The target, a DUF2283 domain-containing protein from an Acidimicrobiia bacterium, posed a mixed chemical problem: its site combined a β-strand offering backbone hydrogen bonds, nonpolar side chains that favor burial, and acidic groups that need water or polar partners. The binder was a nanobody, and both chains are numbered sequentially rather than by an antibody scheme. None of these binders was made or tested; all structures and binding effects were computed.

Target: MIFSYDYDADALYIEITDSPVARTRQFDEGTMVDLDESGEVVGIEVLRPARAWPLKVIRASYELPDGDARILDSLWAQDPPRPYPFTRPPAFVS

Starting nanobody: QVQLVESGGGLVQAGGSLRLSCAASGFTFSNAIRAWYRQAPGKEREWVAAILRLSGGTRYADSVKGRFTISRDNAKNTVYLQMNSLKPEDTAVYYCNVNYWTVDSPPEDYWGQGTQVTVSA

Each trial modified the best design so far, initially the starting nanobody, and was compared with it.

## Trial 1: Y100F/T102M

In the binder's CDR3, Y100 rested against target S4, and T102 grazed M1 and I2. Following Y100F/T102M, the predicted complex was far less stable. No reliable binding arrangement emerged, so contacts could not explain the loss, and neither replacement could be blamed individually.

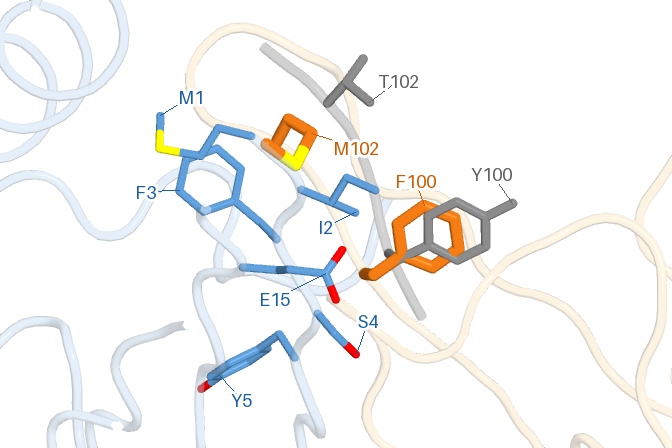
Y100F/T102M overlaid on the earlier pose near target I2 and S4, with old side chains gray, new ones orange and target residues blue. These views use one predicted model apiece and draw its polar contacts as dashes; the discussion ignores those that don't recur across predictions.

## Trial 2: V103A

CDR3 residue V103 lay against target F3 and I71. Were V103A adopted, the target was predicted to be held about equally tightly. Alanine kept I71 but lost F3, suggesting that valine's extra methyl groups contributed little overall. The starting design stayed.

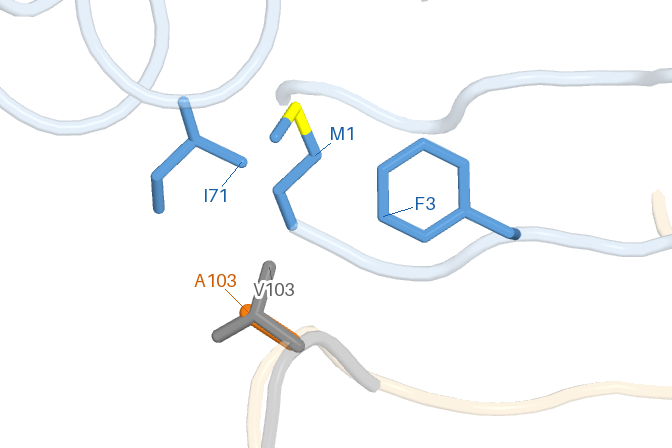
V103A beside target M1, F3 and I71.

## Trial 3: G57S/Y100F/T102M

This trial combined the first pair, near target M1, I2 and S4, with a replacement at CDR2's G57, which had no lasting target contact. G57S/Y100F/T102M rendered the binder far less potent in predicted binding. Again the model found no dependable pose: serine had not rescued the pair.

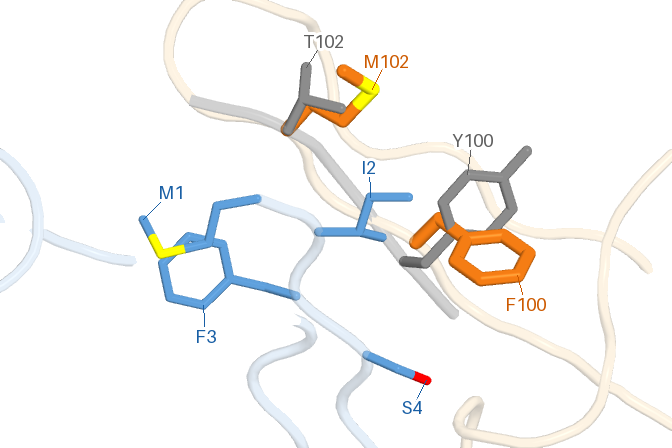
Y100F/T102M near target M1, I2, F3 and S4.

## Trial 4: S30F

S30, in CDR1, only brushed target E15. When it came to S30F, predicted binding got worse. Phenylalanine found no steady partner, and the hydrogen bond from binder W47 to target D6 was among the contacts lost. The bulky ring may have shifted the binder without burying itself.

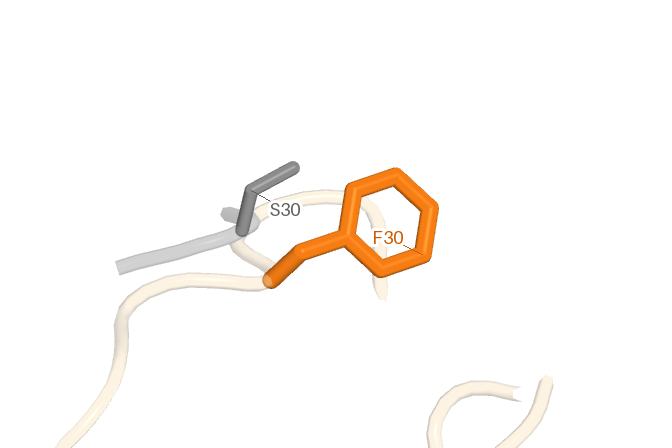
S30F, with no target residue close enough to draw.

## Trial 5: Y100F/P107D

Within CDR3, Y100 touched target S4 and P107 sat against target P85. For predicted binding, Y100F/P107D was strongly detrimental, leaving no trustworthy pose. Exchanging a rigid, nonpolar ring for a charge could have been costly, but this trial did not separate the two replacements.

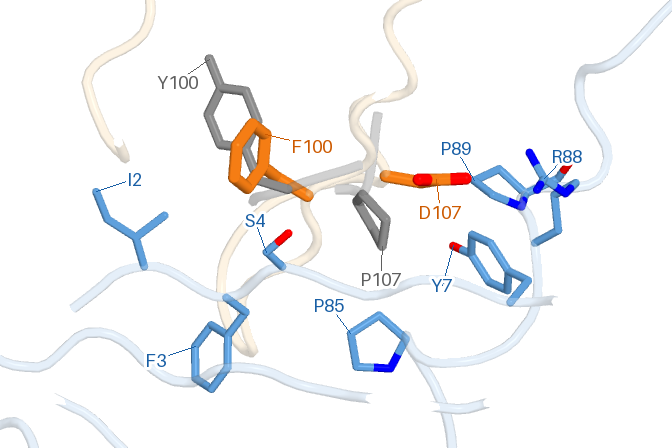
Y100F/P107D overlaid on the earlier pose near target S4, P85 and R88.

## Trial 6: R59L/V103N

R59 in CDR2 leaned on target A9, while V103 met target F3 and I71. Following R59L/V103N, the modelled complex was about equally stable. Leucine scarcely reached A9 and asparagine retained only I71, suggesting that neither weakened contact was essential. The pair was not kept.

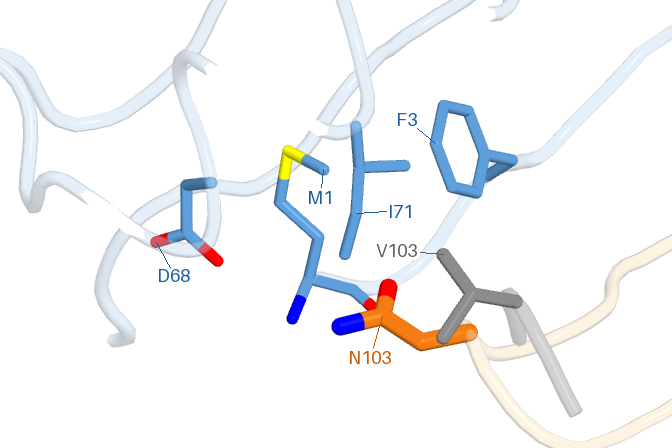
V103N among target M1, F3, D68 and I71.

## Trial 7: T102M

Binder T102 lightly touched target M1 and I2. With T102M alone, the target was expected to be held more weakly. Methionine did settle against I2, a reasonable nonpolar pairing, so its contacts did not explain the decline.

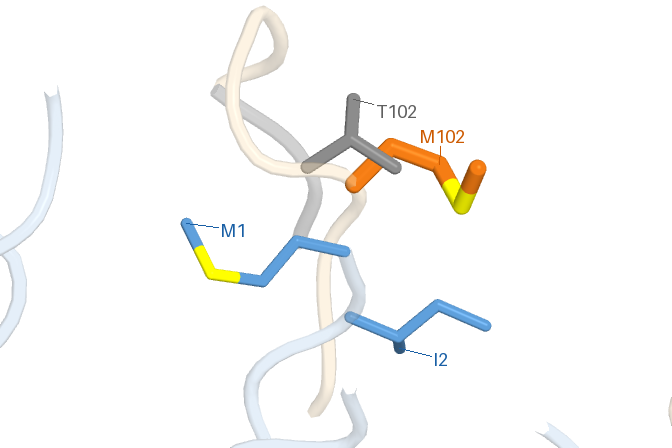
T102M beside target M1 and I2.

## Trial 8: V103A/D109G

In CDR3, V103 contacted target F3 and I71, and D109 formed a salt bridge with target R88. V103A/D109G rendered the binder more potent in predicted binding and became the best design so far.

A103 now touched target M1, F3 and I71 and made a backbone-to-backbone hydrogen bond with M1. Binder N99 gained a hydrogen bond to the backbone of target Y5, while the salt bridges to R88 and from binder R53 to target E45 disappeared. Because V103A alone had been neutral, glycine probably mattered, perhaps by letting CDR3 align with the target strand.

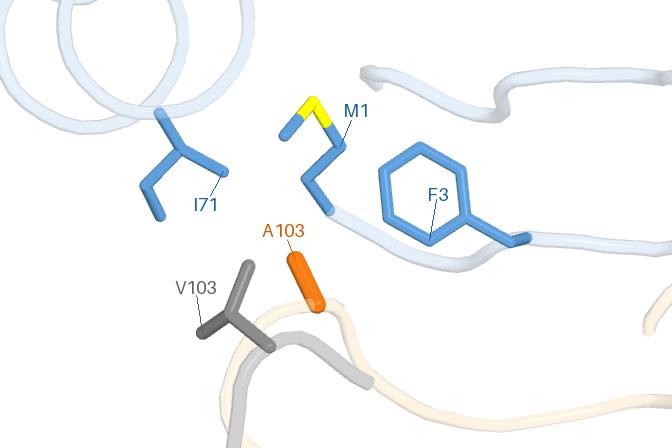
V103A against target M1, F3 and I71.

## Trial 9: G57S/T102M/P106Y

Binder G57 and CDR3's P106 lacked steady target contacts, and T102 skimmed target M1 and I2. As for G57S/T102M/P106Y, predicted binding got better, and all three were carried forward.

Only M102 consistently touched the target, at I2. Binder N31 gained a hydrogen bond to target E15, while binder F29 lost contact with I2, S4 and Y13. Since T102M had hurt earlier, its effect may have depended on the surrounding loop, but no single replacement could be credited.

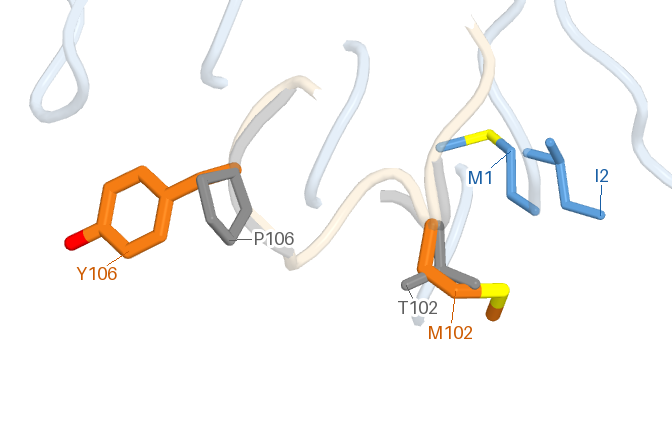
T102M/P106Y with target M1 and I2.

## Trial 10: I33V/L52Q/N99L

CDR1's I33 lay against target A11, L12 and Y13 and shared a backbone hydrogen bond with S4. CDR2's L52 touched target A11 and E45, and CDR3's N99 hydrogen-bonded to S4 and Y5 and touched Y7. For predicted binding, I33V/L52Q/N99L was severely detrimental, and no convincing pose remained. Leucine cannot make asparagine's side-chain hydrogen bonds, though reduced nonpolar packing at the other two positions could also have contributed.

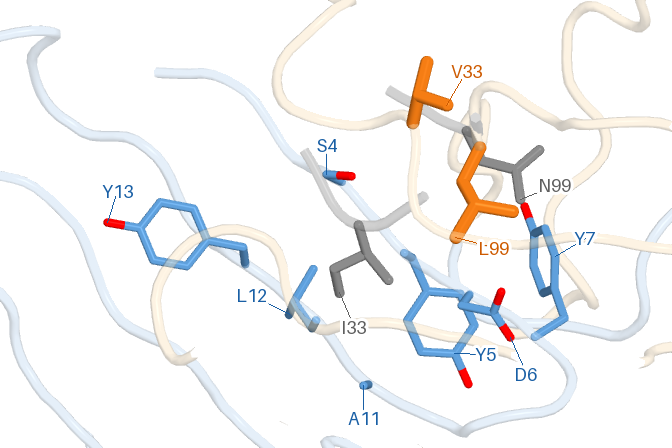
N99L and I33V overlaid on the earlier pose near target S4, Y5 and Y13.

## Trial 11: L54F

By now, CDR2's L54 touched target M32, D34 and E45, with a backbone hydrogen bond to E45. Following L54F, the computed complex was about as stable as before. Phenylalanine held none of these contacts, suggesting that they were dispensable. Leucine stayed.

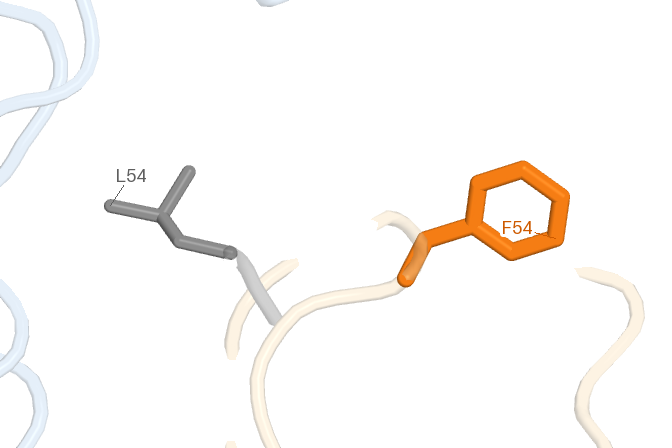
L54F with the old binder overlaid on the new pose and no target residue close enough to draw.

## Trial 12: V98A

V98, at the base of CDR3, made only glancing contact with target S4. Had V98A been adopted, the predicted hold on the target would have been about equally tight. Alanine lost that contact, which had probably contributed little, and was not retained.

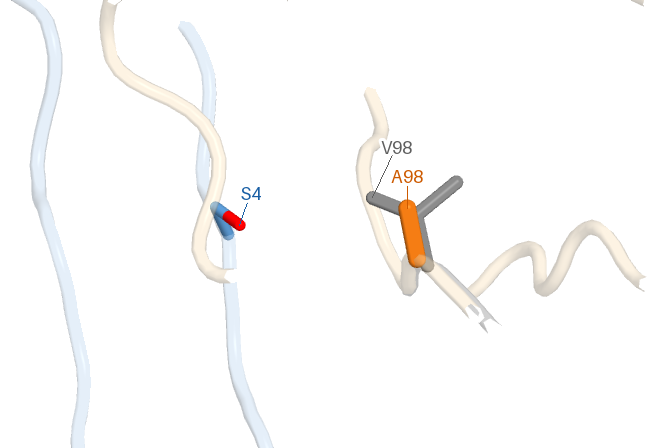
V98A near target S4.

## Trial 13: Y100P/A103L/P107Y

In CDR3, Y100 now touched target I2, A103 touched M1 and F3 and bonded to M1's backbone, and P107 met P85. Y100P/A103L/P107Y rendered the binder much less potent in predicted binding, with no credible pose. Proline might have disrupted strand pairing, or the larger side chains might have crowded the interface; the trial could not distinguish these causes.

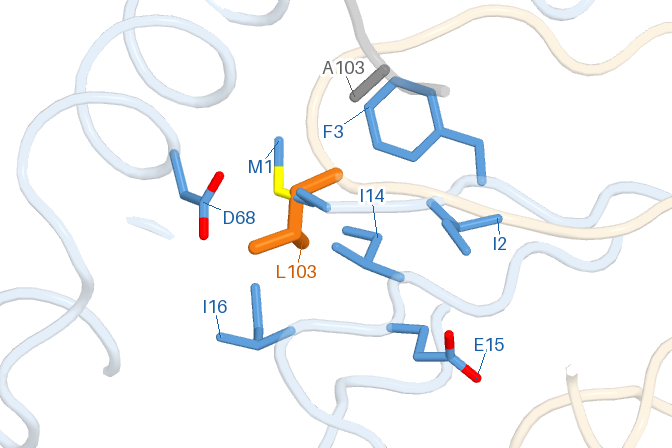
A103L overlaid on the earlier pose near target M1, I2 and F3.

## Trial 14: N31D/D104V

CDR1's N31 touched target Y13 and hydrogen-bonded to E15, while CDR3's D104 just reached target I71. With N31D/D104V, predicted binding got far worse, and the pose was uncertain. Aspartate would put a negative charge beside E15, making repulsion plausible, although D104V could also have been responsible.

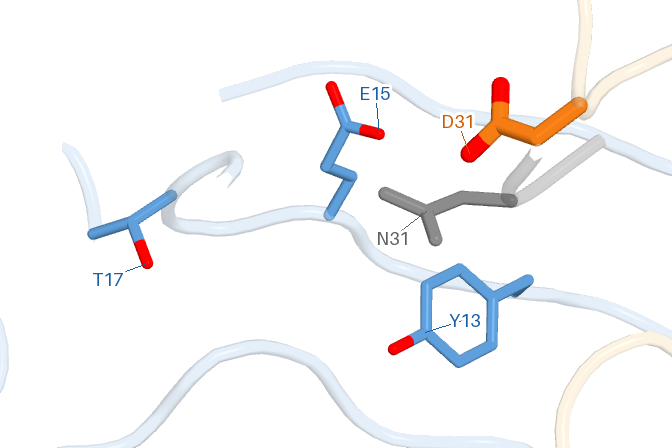
N31D overlaid on the earlier pose near target Y13, E15 and T17.

## Trial 15: Y100F

Binder Y100 rested on target I2. For predicted binding, Y100F was beneficial, giving a new best design so far. F100 touched both I2 and S4, and binder F29 regained I2, S4 and Y13, although N31 lost its hydrogen bond to target E15. Removing the hydroxyl may have let both rings fit more closely against the strand. Earlier combinations containing Y100F had fared very poorly, so the benefit apparently depended on the rest of the binder.

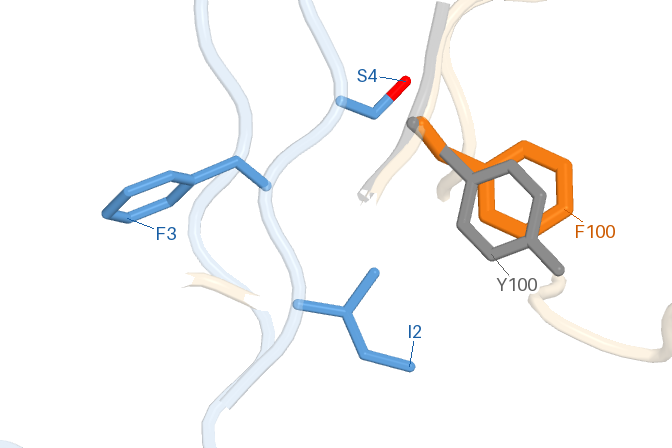
Y100F against target I2, F3 and S4.

## Trial 16: F29S/L52G/R53S

CDR1's F29 covered target I2, S4, Y13 and E15. In CDR2, L52 touched target A11 and E45, while R53 touched Y13 and E45, hydrogen-bonded to T24 and formed a salt bridge with D34. Following F29S/L52G/R53S, the predicted complex was less stable.

S29 hydrogen-bonded to target E15 and S53 to D34 and E45, but G52 hardly reached E45. The new polar contacts apparently did not repay the combined loss of packing and charge pairing.

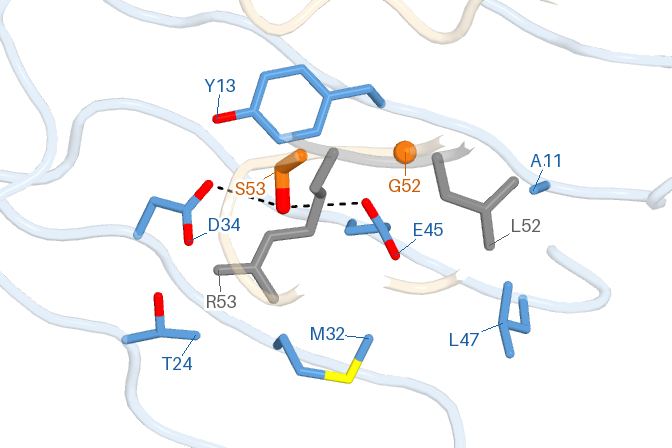
R53S and L52G near target A11, Y13, D34 and E45.

## Trial 17: A103V

Binder A103 touched target M1, F3 and I71 and bonded to M1's backbone. Were A103V adopted, the target was predicted to be held far more weakly. Valine kept all those contacts, and only binder I33's packing against target S4 disappeared, which hardly explained so large a loss. The two residues had been interchangeable in trial 2, so the altered loop may have left less room for branching.

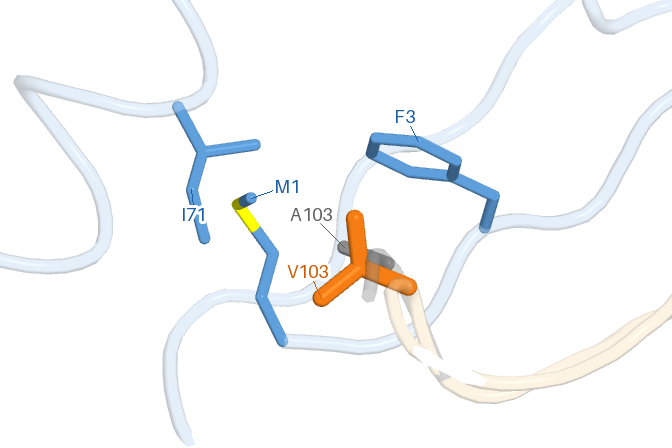
A103V beside target M1, F3 and I71.

## What the predictions favored

The best design overall came from trial 15 and carried G57S/Y100F/T102M/V103A/P106Y/D109G. It had a confidently modelled interface and was predicted to bind far better than the start.

Final nanobody: QVQLVESGGGLVQAGGSLRLSCAASGFTFSNAIRAWYRQAPGKEREWVAAILRLSGSTRYADSVKGRFTISRDNAKNTVYLQMNSLKPEDTAVYYCNVNFWMADSYPEGYWGQGTQVTVSA

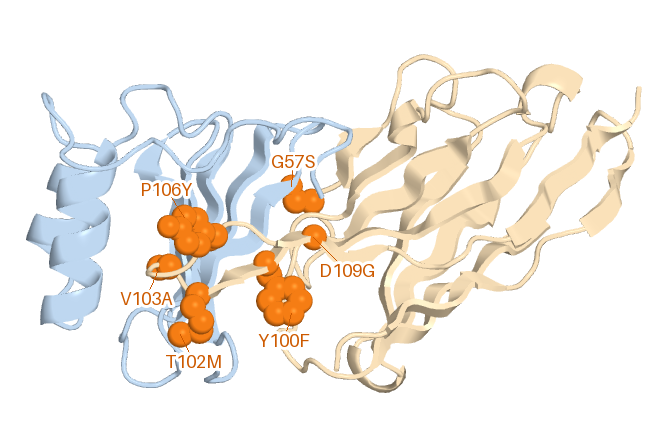
The final complex, with the target pale blue, the binder pale orange and side chains that differ from the start as orange spheres.

The predictions favored a CDR3 paired with the target's N-terminal segment, through backbone hydrogen bonds from binder N99, W101 and A103 to target Y5, F3 and M1. Around these, they favored a polar side chain at 99, aromatic rings at 100 and 101, and small alanine at 103, with methionine accommodated at 102 and glycine at 109.

Elsewhere, the best model placed nonpolar F29, I33, L52 and P107 against target I2, Y13, A11 and P85. The target's acids were met by hydrogen-bond donors, binder W47 at D6 and Y37 at D8, and by positively charged R53 at D34. Several of these positions were changed only in groups or never, so their individual importance remained uncertain.

The predictions argued against a bulky ring at binder position 30 and valine at 103 in the final loop, and more tentatively against an acid at 31 or 107, proline at 100, and shrinking the side chains at 29, 52 and 53 together. They also favored judging each replacement in context: the three that fared so poorly together in trial 3 all belonged to the best design.